Mutating a nanobody against a DUF6894 domain protein

The starting design was a nanobody modelled against a DUF6894 domain-containing protein from Sphingomonadaceae, lying along a helical stretch and reaching onto the neighboring strands and loop.

Target sequence: MARYLLHLHNRTGHTRDDEGLDLPDVAAARDEAIRSIRSILSSEILEGQMDLDGRIDICGEDGETLAVVRFSEAVQLKAEA

Starting nanobody: QVQLVESGGGLVQAGASLRLSCAASGSFTSYSSESMGWYRQAPGKQRELVAAINLRYGTPNYADSVKGRFTISRDRAKNMVYLQMNSLKPEDTAVYYCNFREITPDGTEDSWGQGTQVTVSS

The two are predicted to dock like this:
Amino acid sequence: MARYLLHLHNRTGHTRDDEGLDLPDVAAARDEAIRSIRSILSSEILEGQMDLDGRIDICGEDGETLAVVRFSEAVQLKAEA
Amino acid sequence: QVQLVESGGGLVQAGASLRLSCAASGSFTSYSSESMGWYRQAPGKQRELVAAINLRYGTPNYADSVKGRFTISRDRAKNMVYLQMNSLKPEDTAVYYCNFREITPDGTEDSWGQGTQVTVSS
């Protein structure tokens, strides 16, 4: 278990995660970042928008960046047939 | 399981303001995907989004019809969400429902309040 900070960076700027999450490892933190991005995008799509220009930076409490999850990693877009 | 309690609805004249409140309580299993928001439904119409806010990041989303008039805010520590409704119009008349949404490994989960009536007379 370690505490991870999942900082949001998108078109409107940078939003720090000052709370953090206690998770088993970086892989679990990546899974949580994916779910967080899907939550953000699902709210956007209700407005008729989906802005994939963004990422979540997964950091340790010391400020080290441990992983980066881009918004495009959280969804799979399928084109019209 | 999450329980939602709305308050603040009522009958007002066009141009007036109302403030809706929603308190979330119960067992939460979510981490960072939690959002809360307001949907509304007028008789004979589909339920539509009014405003939503991500609880961790505070990022709001608004329907075009309410932008500039309504403001959503949250108190993360208390799991409360507020909707300040200004410059109310007769077309804002509806039952307003609080929503709590989270994305878990098992899928998207929604909880709904019982609704509060907002009526705007001309």

All structures and outcomes here came from prediction, and nothing was measured at the bench. Numbering is sequential along each chain, and target residues are always labelled as such.

In CDR1, Ser32 hydrogen-bonded to target Glu32 and Ser36, and the Ser33 backbone to target Ser39. In CDR2, Arg56 formed salt bridges with target Asp17 and Glu19 in the loop. Tyr57 lay against target Leu8, Thr15 and Ile40 and hydrogen-bonded to the backbone of target Leu6, while Asn61 met target Ser43 and Glu47. In CDR3, Ile103 and Pro105 rested on target Arg35.

The first trial changed Ser32 to Asn and Ser33 to Thr, and predicted binding was reduced. Asn32 only grazed the target, losing the serine's hydrogen bonds, and Thr33 stayed against target Arg35 but lost the backbone bond to target Ser39. Slightly larger side chains may have kept CDR1 from sitting close to the helix.

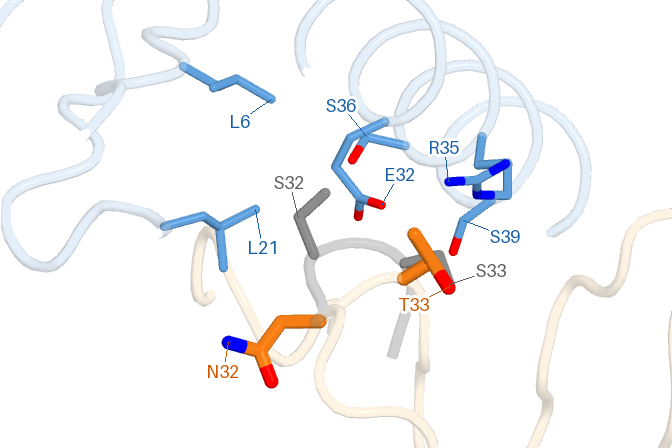
Ser32 to Asn and Ser33 to Thr near target Glu32, Arg35, Ser36 and Ser39, with old side chains gray, new ones orange and target residues blue. Throughout, dashed lines are the polar contacts of just the one model drawn; the text counts only contacts that most of the models share.

With the starting design still the parent sequence, Ser33 to Leu with Tyr57 to Gln underperformed badly in silico. The model could not place the nanobody reliably, leaving no new contacts to read. Glutamine would probably cover the nonpolar patch at target Leu8 and Ile40 less well than a ring.

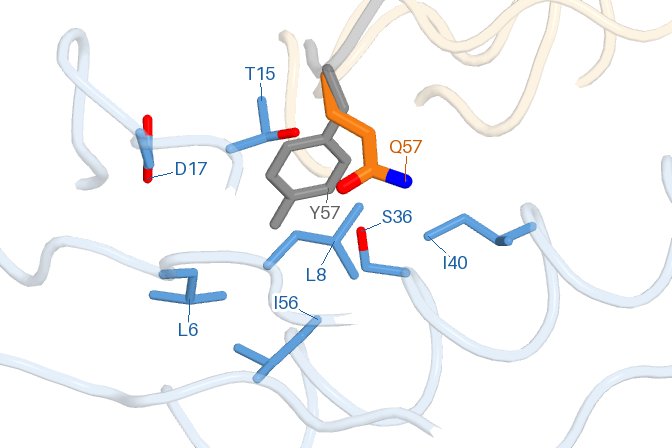
Tyr57 to Gln, overlaid on the parent's pose, near target Leu6, Leu8, Thr15 and Ile40.

Tyr57 to Thr, Asn61 to Lys, Ile103 to Val and Pro105 to Val together were computed to be strongly unfavorable. The binding mode became uncertain. Threonine is probably too short to reach the target Leu6 backbone, although all four positions had been in contact.

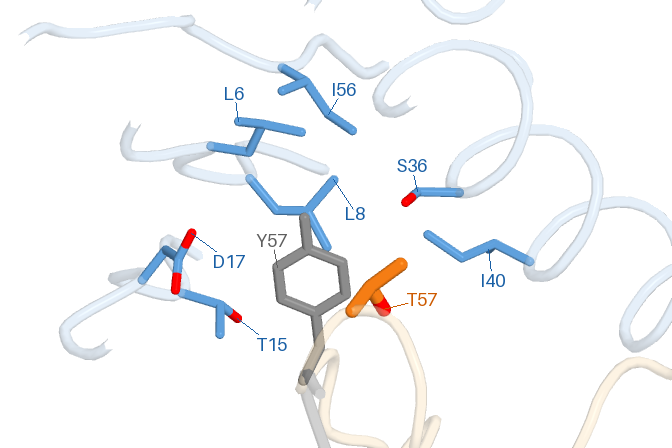
Tyr57 to Thr near target Leu6, Leu8, Thr15 and Ile40.

Next came Ser32 to Pro and Arg56 to Ser, which sharply reduced predicted binding. No dependable complex emerged. Proline lacks both a hydroxyl and a backbone NH for hydrogen bonding to the helix, and serine cannot replace arginine's salt bridges to the acidic loop.

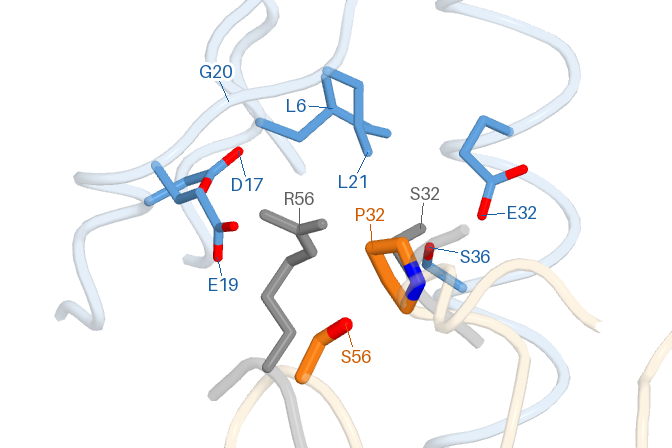
Ser32 to Pro and Arg56 to Ser near target Asp17, Glu19, Glu32 and Ser36.

Pairing Ser33 to Tyr with Arg56 to Ser also underperformed by a wide margin in silico. Placement was again unclear. Besides the missing charge, a bulky ring may have crowded the spot where the backbone approached target Ser39.

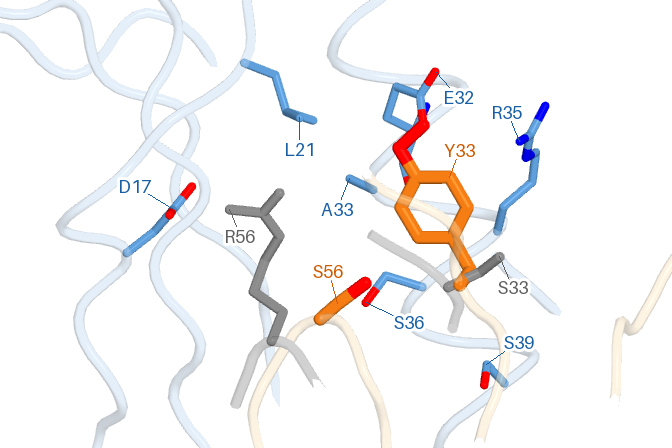
Ser33 to Tyr and Arg56 to Ser near target Asp17, Arg35 and Ser39.

Ser35 to Arg in CDR1 with Ile103 to Trp was computed to be unfavorable. Arg35 gained a hydrogen bond to target Ser43, but Trp103 merely brushed target Arg35, whereas isoleucine had packed against target Arg35, Arg38 and Ser39. Ser32 also lost hydrogen bonds, suggesting that the added bulk shifted the nanobody.

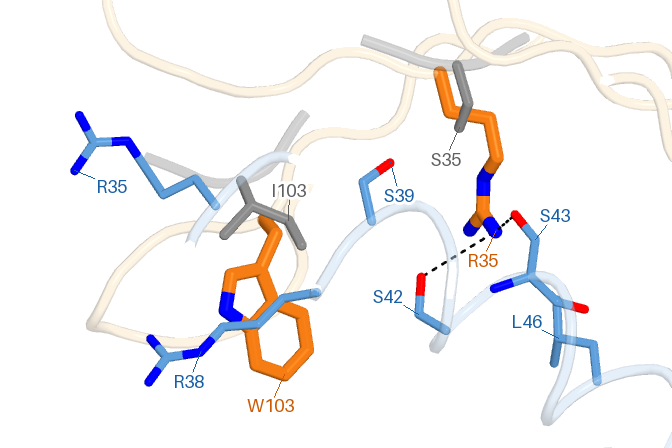
Ser35 to Arg and Ile103 to Trp near target Arg35, Arg38, Ser39 and Ser43.

With Arg56 to Leu and Thr104 to Asp in CDR3, predicted binding fell steeply. The pose was unresolved. Thr104 had hardly met the target, so the likelier cause was putting an uncharged, greasy residue beside target Asp17 and Glu19.

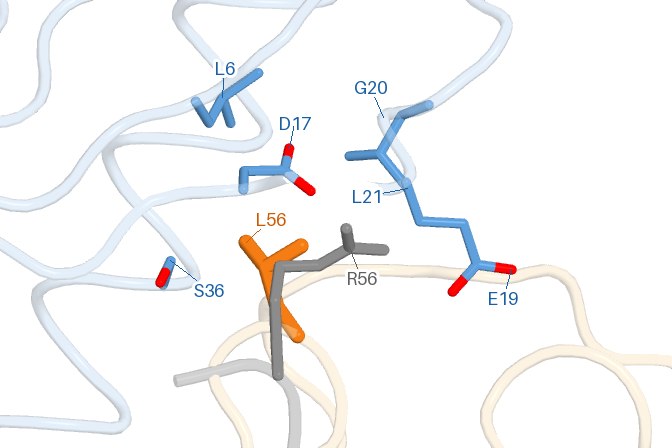
Arg56 to Leu near target Asp17, Glu19 and Leu21.

The set of Ser32 to Gly, Arg56 to Leu, Asn61 to Asp and Ile103 to Met was computed to be highly unfavorable. There was no trustworthy arrangement to inspect. It removed a hydrogen-bonding hydroxyl and the arginine's charge, and Asp61 might have repelled target Glu47.

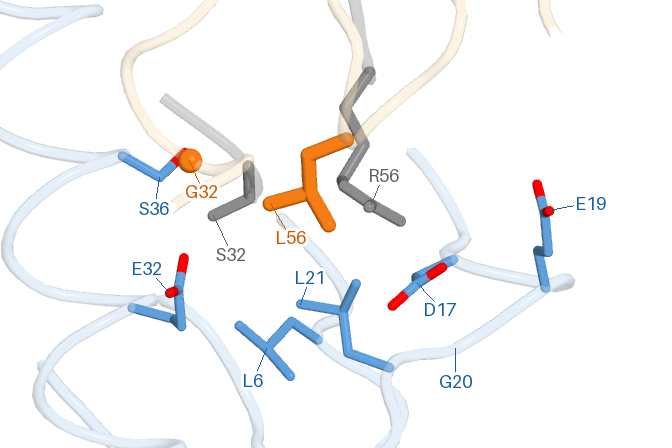
Ser32 to Gly and Arg56 to Leu near target Asp17, Glu19, Glu32 and Ser36.

Ser32 to His, Ser33 to Trp, Ser35 to Gln and Asn61 to Tyr underperformed in silico. The model settled on no clear position. Every side chain grew, so crowding against the helix was plausible.

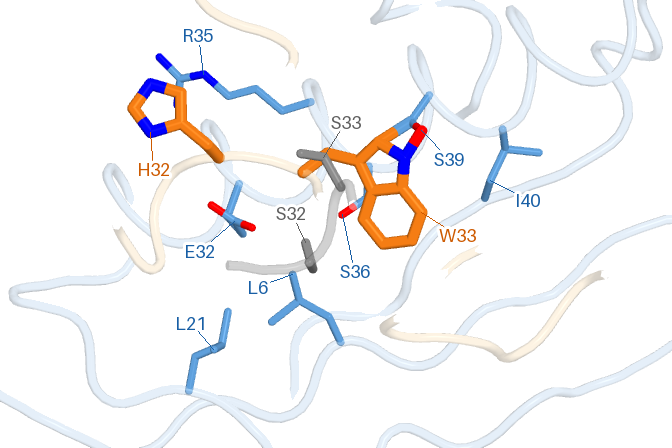
Ser32 to His and Ser33 to Trp near target Glu32, Arg35, Ser36 and Ser39.

For Ser33 to Thr, Ser35 to Ala, Ala52 to Arg and Tyr57 to Phe, predicted binding was greatly reduced. The docking was too uncertain to interpret. Phenylalanine lacks the hydroxyl that probably bonded to target Leu6, but a long arginine in CDR2 beside target Ser43 could also have interfered.

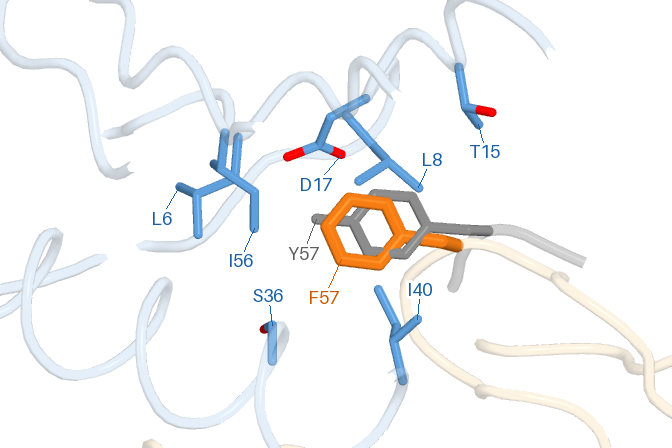
Tyr57 to Phe near target Leu6, Leu8, Thr15 and Ile40.

Tyr31 to Arg in CDR1 with Thr59 to Leu in CDR2 outperformed the starting design in silico and became the parent sequence. Arg31 replaced tyrosine's packing on target Glu32 with a salt bridge, though it came close to the like charge of target Arg35. Threonine had only skimmed target Leu8, whereas Leu59 packed against target Leu8 and Ile40, extending the nonpolar contact made by Tyr57. Either mutation could have supplied the gain.

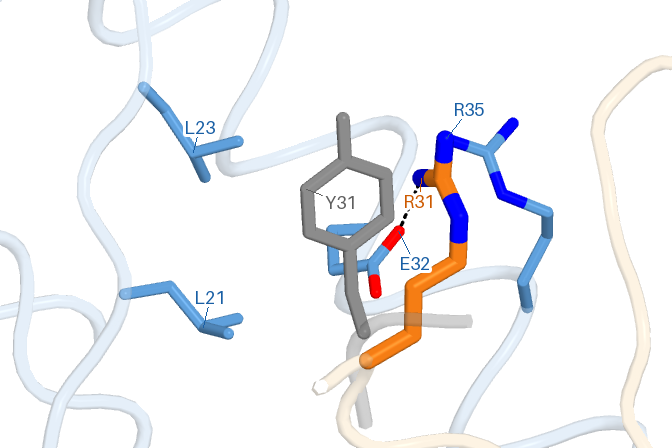
Tyr31 to Arg near target Glu32 and Arg35.

On this parent, Ser30 to Ala and Ser32 to Asn reduced predicted binding. Ala30 lost a marginal CDR1 contact with target Leu21. Asn32 leaned on that leucine but gave up the backbone hydrogen bond to target Ser36. As in the first trial, Arg56 picked up bonds to target Glu32 and Ser36, apparently without making up the loss.

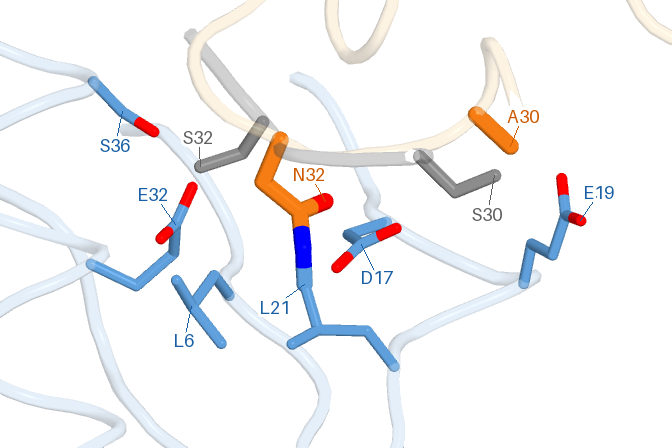
Ser30 to Ala and Ser32 to Asn near target Leu21, Glu32 and Ser36.

Asn61 to Lys with Thr104 to Asp was computed to be very unfavorable. Lysine might seem a natural partner for target Glu47, yet it touched only target Ser43, and both Asn61's hydrogen bond and the framework Tyr62 backbone bond to that glutamate disappeared. Asp104 made no stable contact, while Ile103 came away from target Arg35 and Arg38. Both ends of the helical contact seemed to loosen.

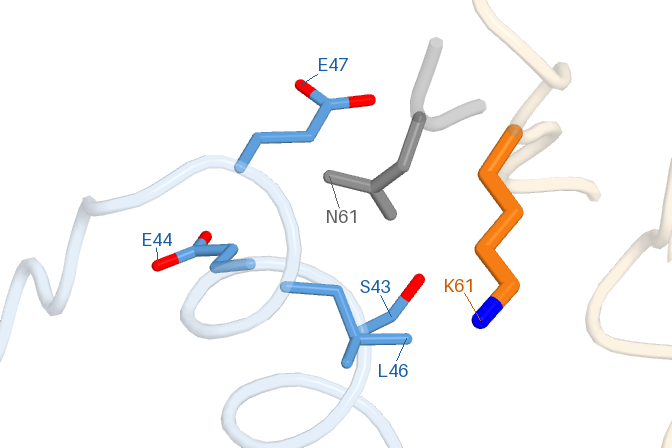
Asn61 to Lys near target Ser43 and Glu47.

Predicted binding was improved by Arg31 to Gly, Ser35 to Ile, Pro60 to Thr and Ile103 to Phe, and all four were carried forward. Gly31 gave up the salt bridge to target Glu32 but also removed the charge near target Arg35. Ile35 packed on target Ser39, which serine had only grazed, and Thr60 in CDR2 came lightly against target Glu47. Phe103 kept the contacts with target Arg38 and Ser39 while leaving target Arg35. Closer packing around target Ser39 may have helped, though no mutation was isolated.

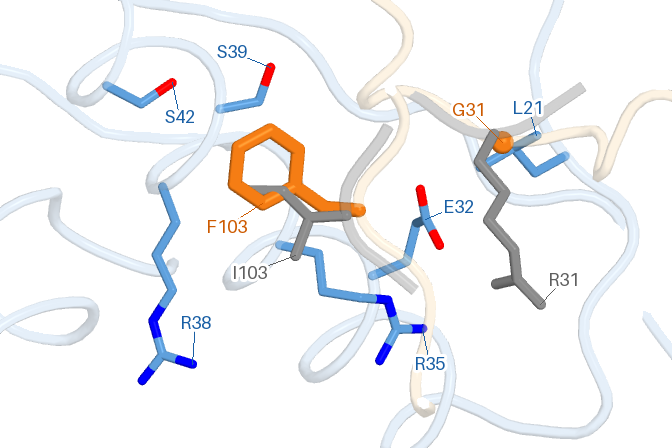
Arg31 to Gly and Ile103 to Phe near target Glu32, Arg35, Arg38 and Ser39.

Ile35 to His, Arg56 to Asn, Tyr57 to Leu and Asn61 to Ser fell far below the new parent sequence in silico. No convincing pose remained. The likely costs included Arg56's salt bridge to target Asp17 and the bonds from Arg56 and Tyr57 to the backbone of target Gly20 and Leu6, respectively.

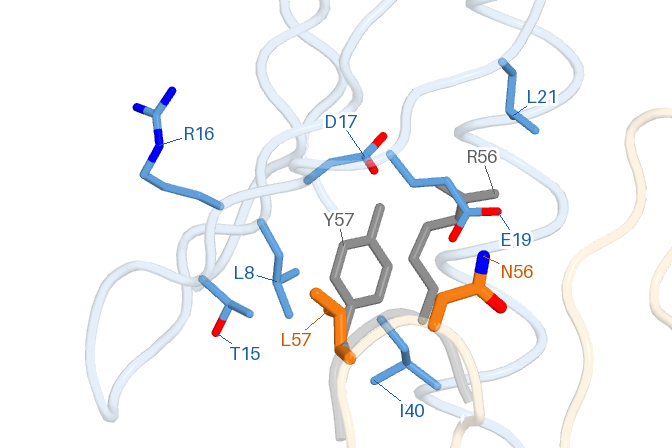
Arg56 to Asn and Tyr57 to Leu, overlaid on the parent's pose, near target Leu8, Asp17, Glu19 and Ile40.

Ala52 to Gly with Pro105 to Asp was computed to be favorable, and both were kept. Pro105 had simply rested on target Arg35, whereas Asp105 formed a salt bridge with it, and Ser33 regained its packing on that arginine. Position 52 made no consistent contact before or after, so the charge pair was the likelier explanation, although glycine could have acted indirectly.

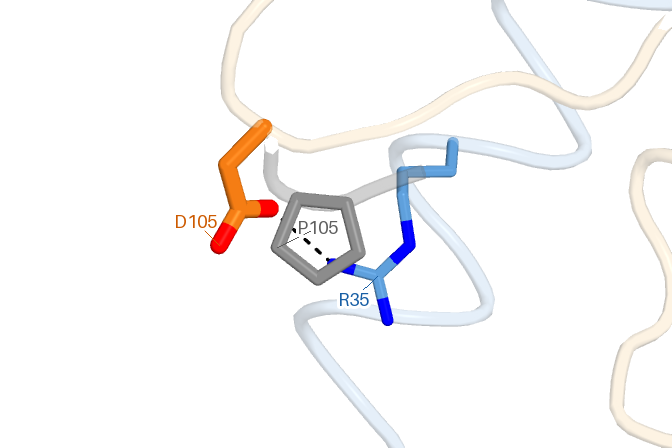
Pro105 to Asp beside target Arg35.

That variant was the best overall, with a confidently modelled interface and much better predicted binding than the start. Its mutations were Tyr31 to Gly, Ser35 to Ile, Ala52 to Gly, Thr59 to Leu, Pro60 to Thr, Ile103 to Phe and Pro105 to Asp.

Final nanobody: QVQLVESGGGLVQAGASLRLSCAASGSFTSGSSEIMGWYRQAPGKQRELVAGINLRYGLTNYADSVKGRFTISRDRAKNMVYLQMNSLKPEDTAVYYCNFREFTDDGTEDSWGQGTQVTVSS

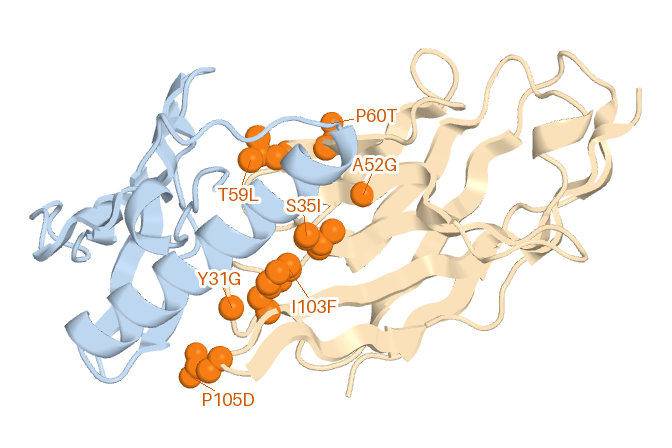
The whole final complex, with the target pale blue, the nanobody pale orange and side chains that differ from the start as orange spheres.

For this target, the predictions favored small serines at 32 and 33 hydrogen-bonding to the helix, Arg56 against the acidic loop, Tyr57 combining nonpolar packing with a bond to the target backbone, and Asn61 beside target Glu47. Every variant that replaced one of these did worse, though always with other mutations present. In the untested framework, Leu49 packed on target Leu46, Tyr62 and Lys67 held target Glu47, and Arg76 paired with target Glu19.

Around that core, the predictions favored nonpolar side chains at 59 against target Ile40 and at 35 and 103 around target Ser39, plus an acid at 105 facing target Arg35. They argued against bulk at 32 and 33 and against losing the charge at 56, and variants with Lys61, Trp103 or Asp104 all underperformed in silico.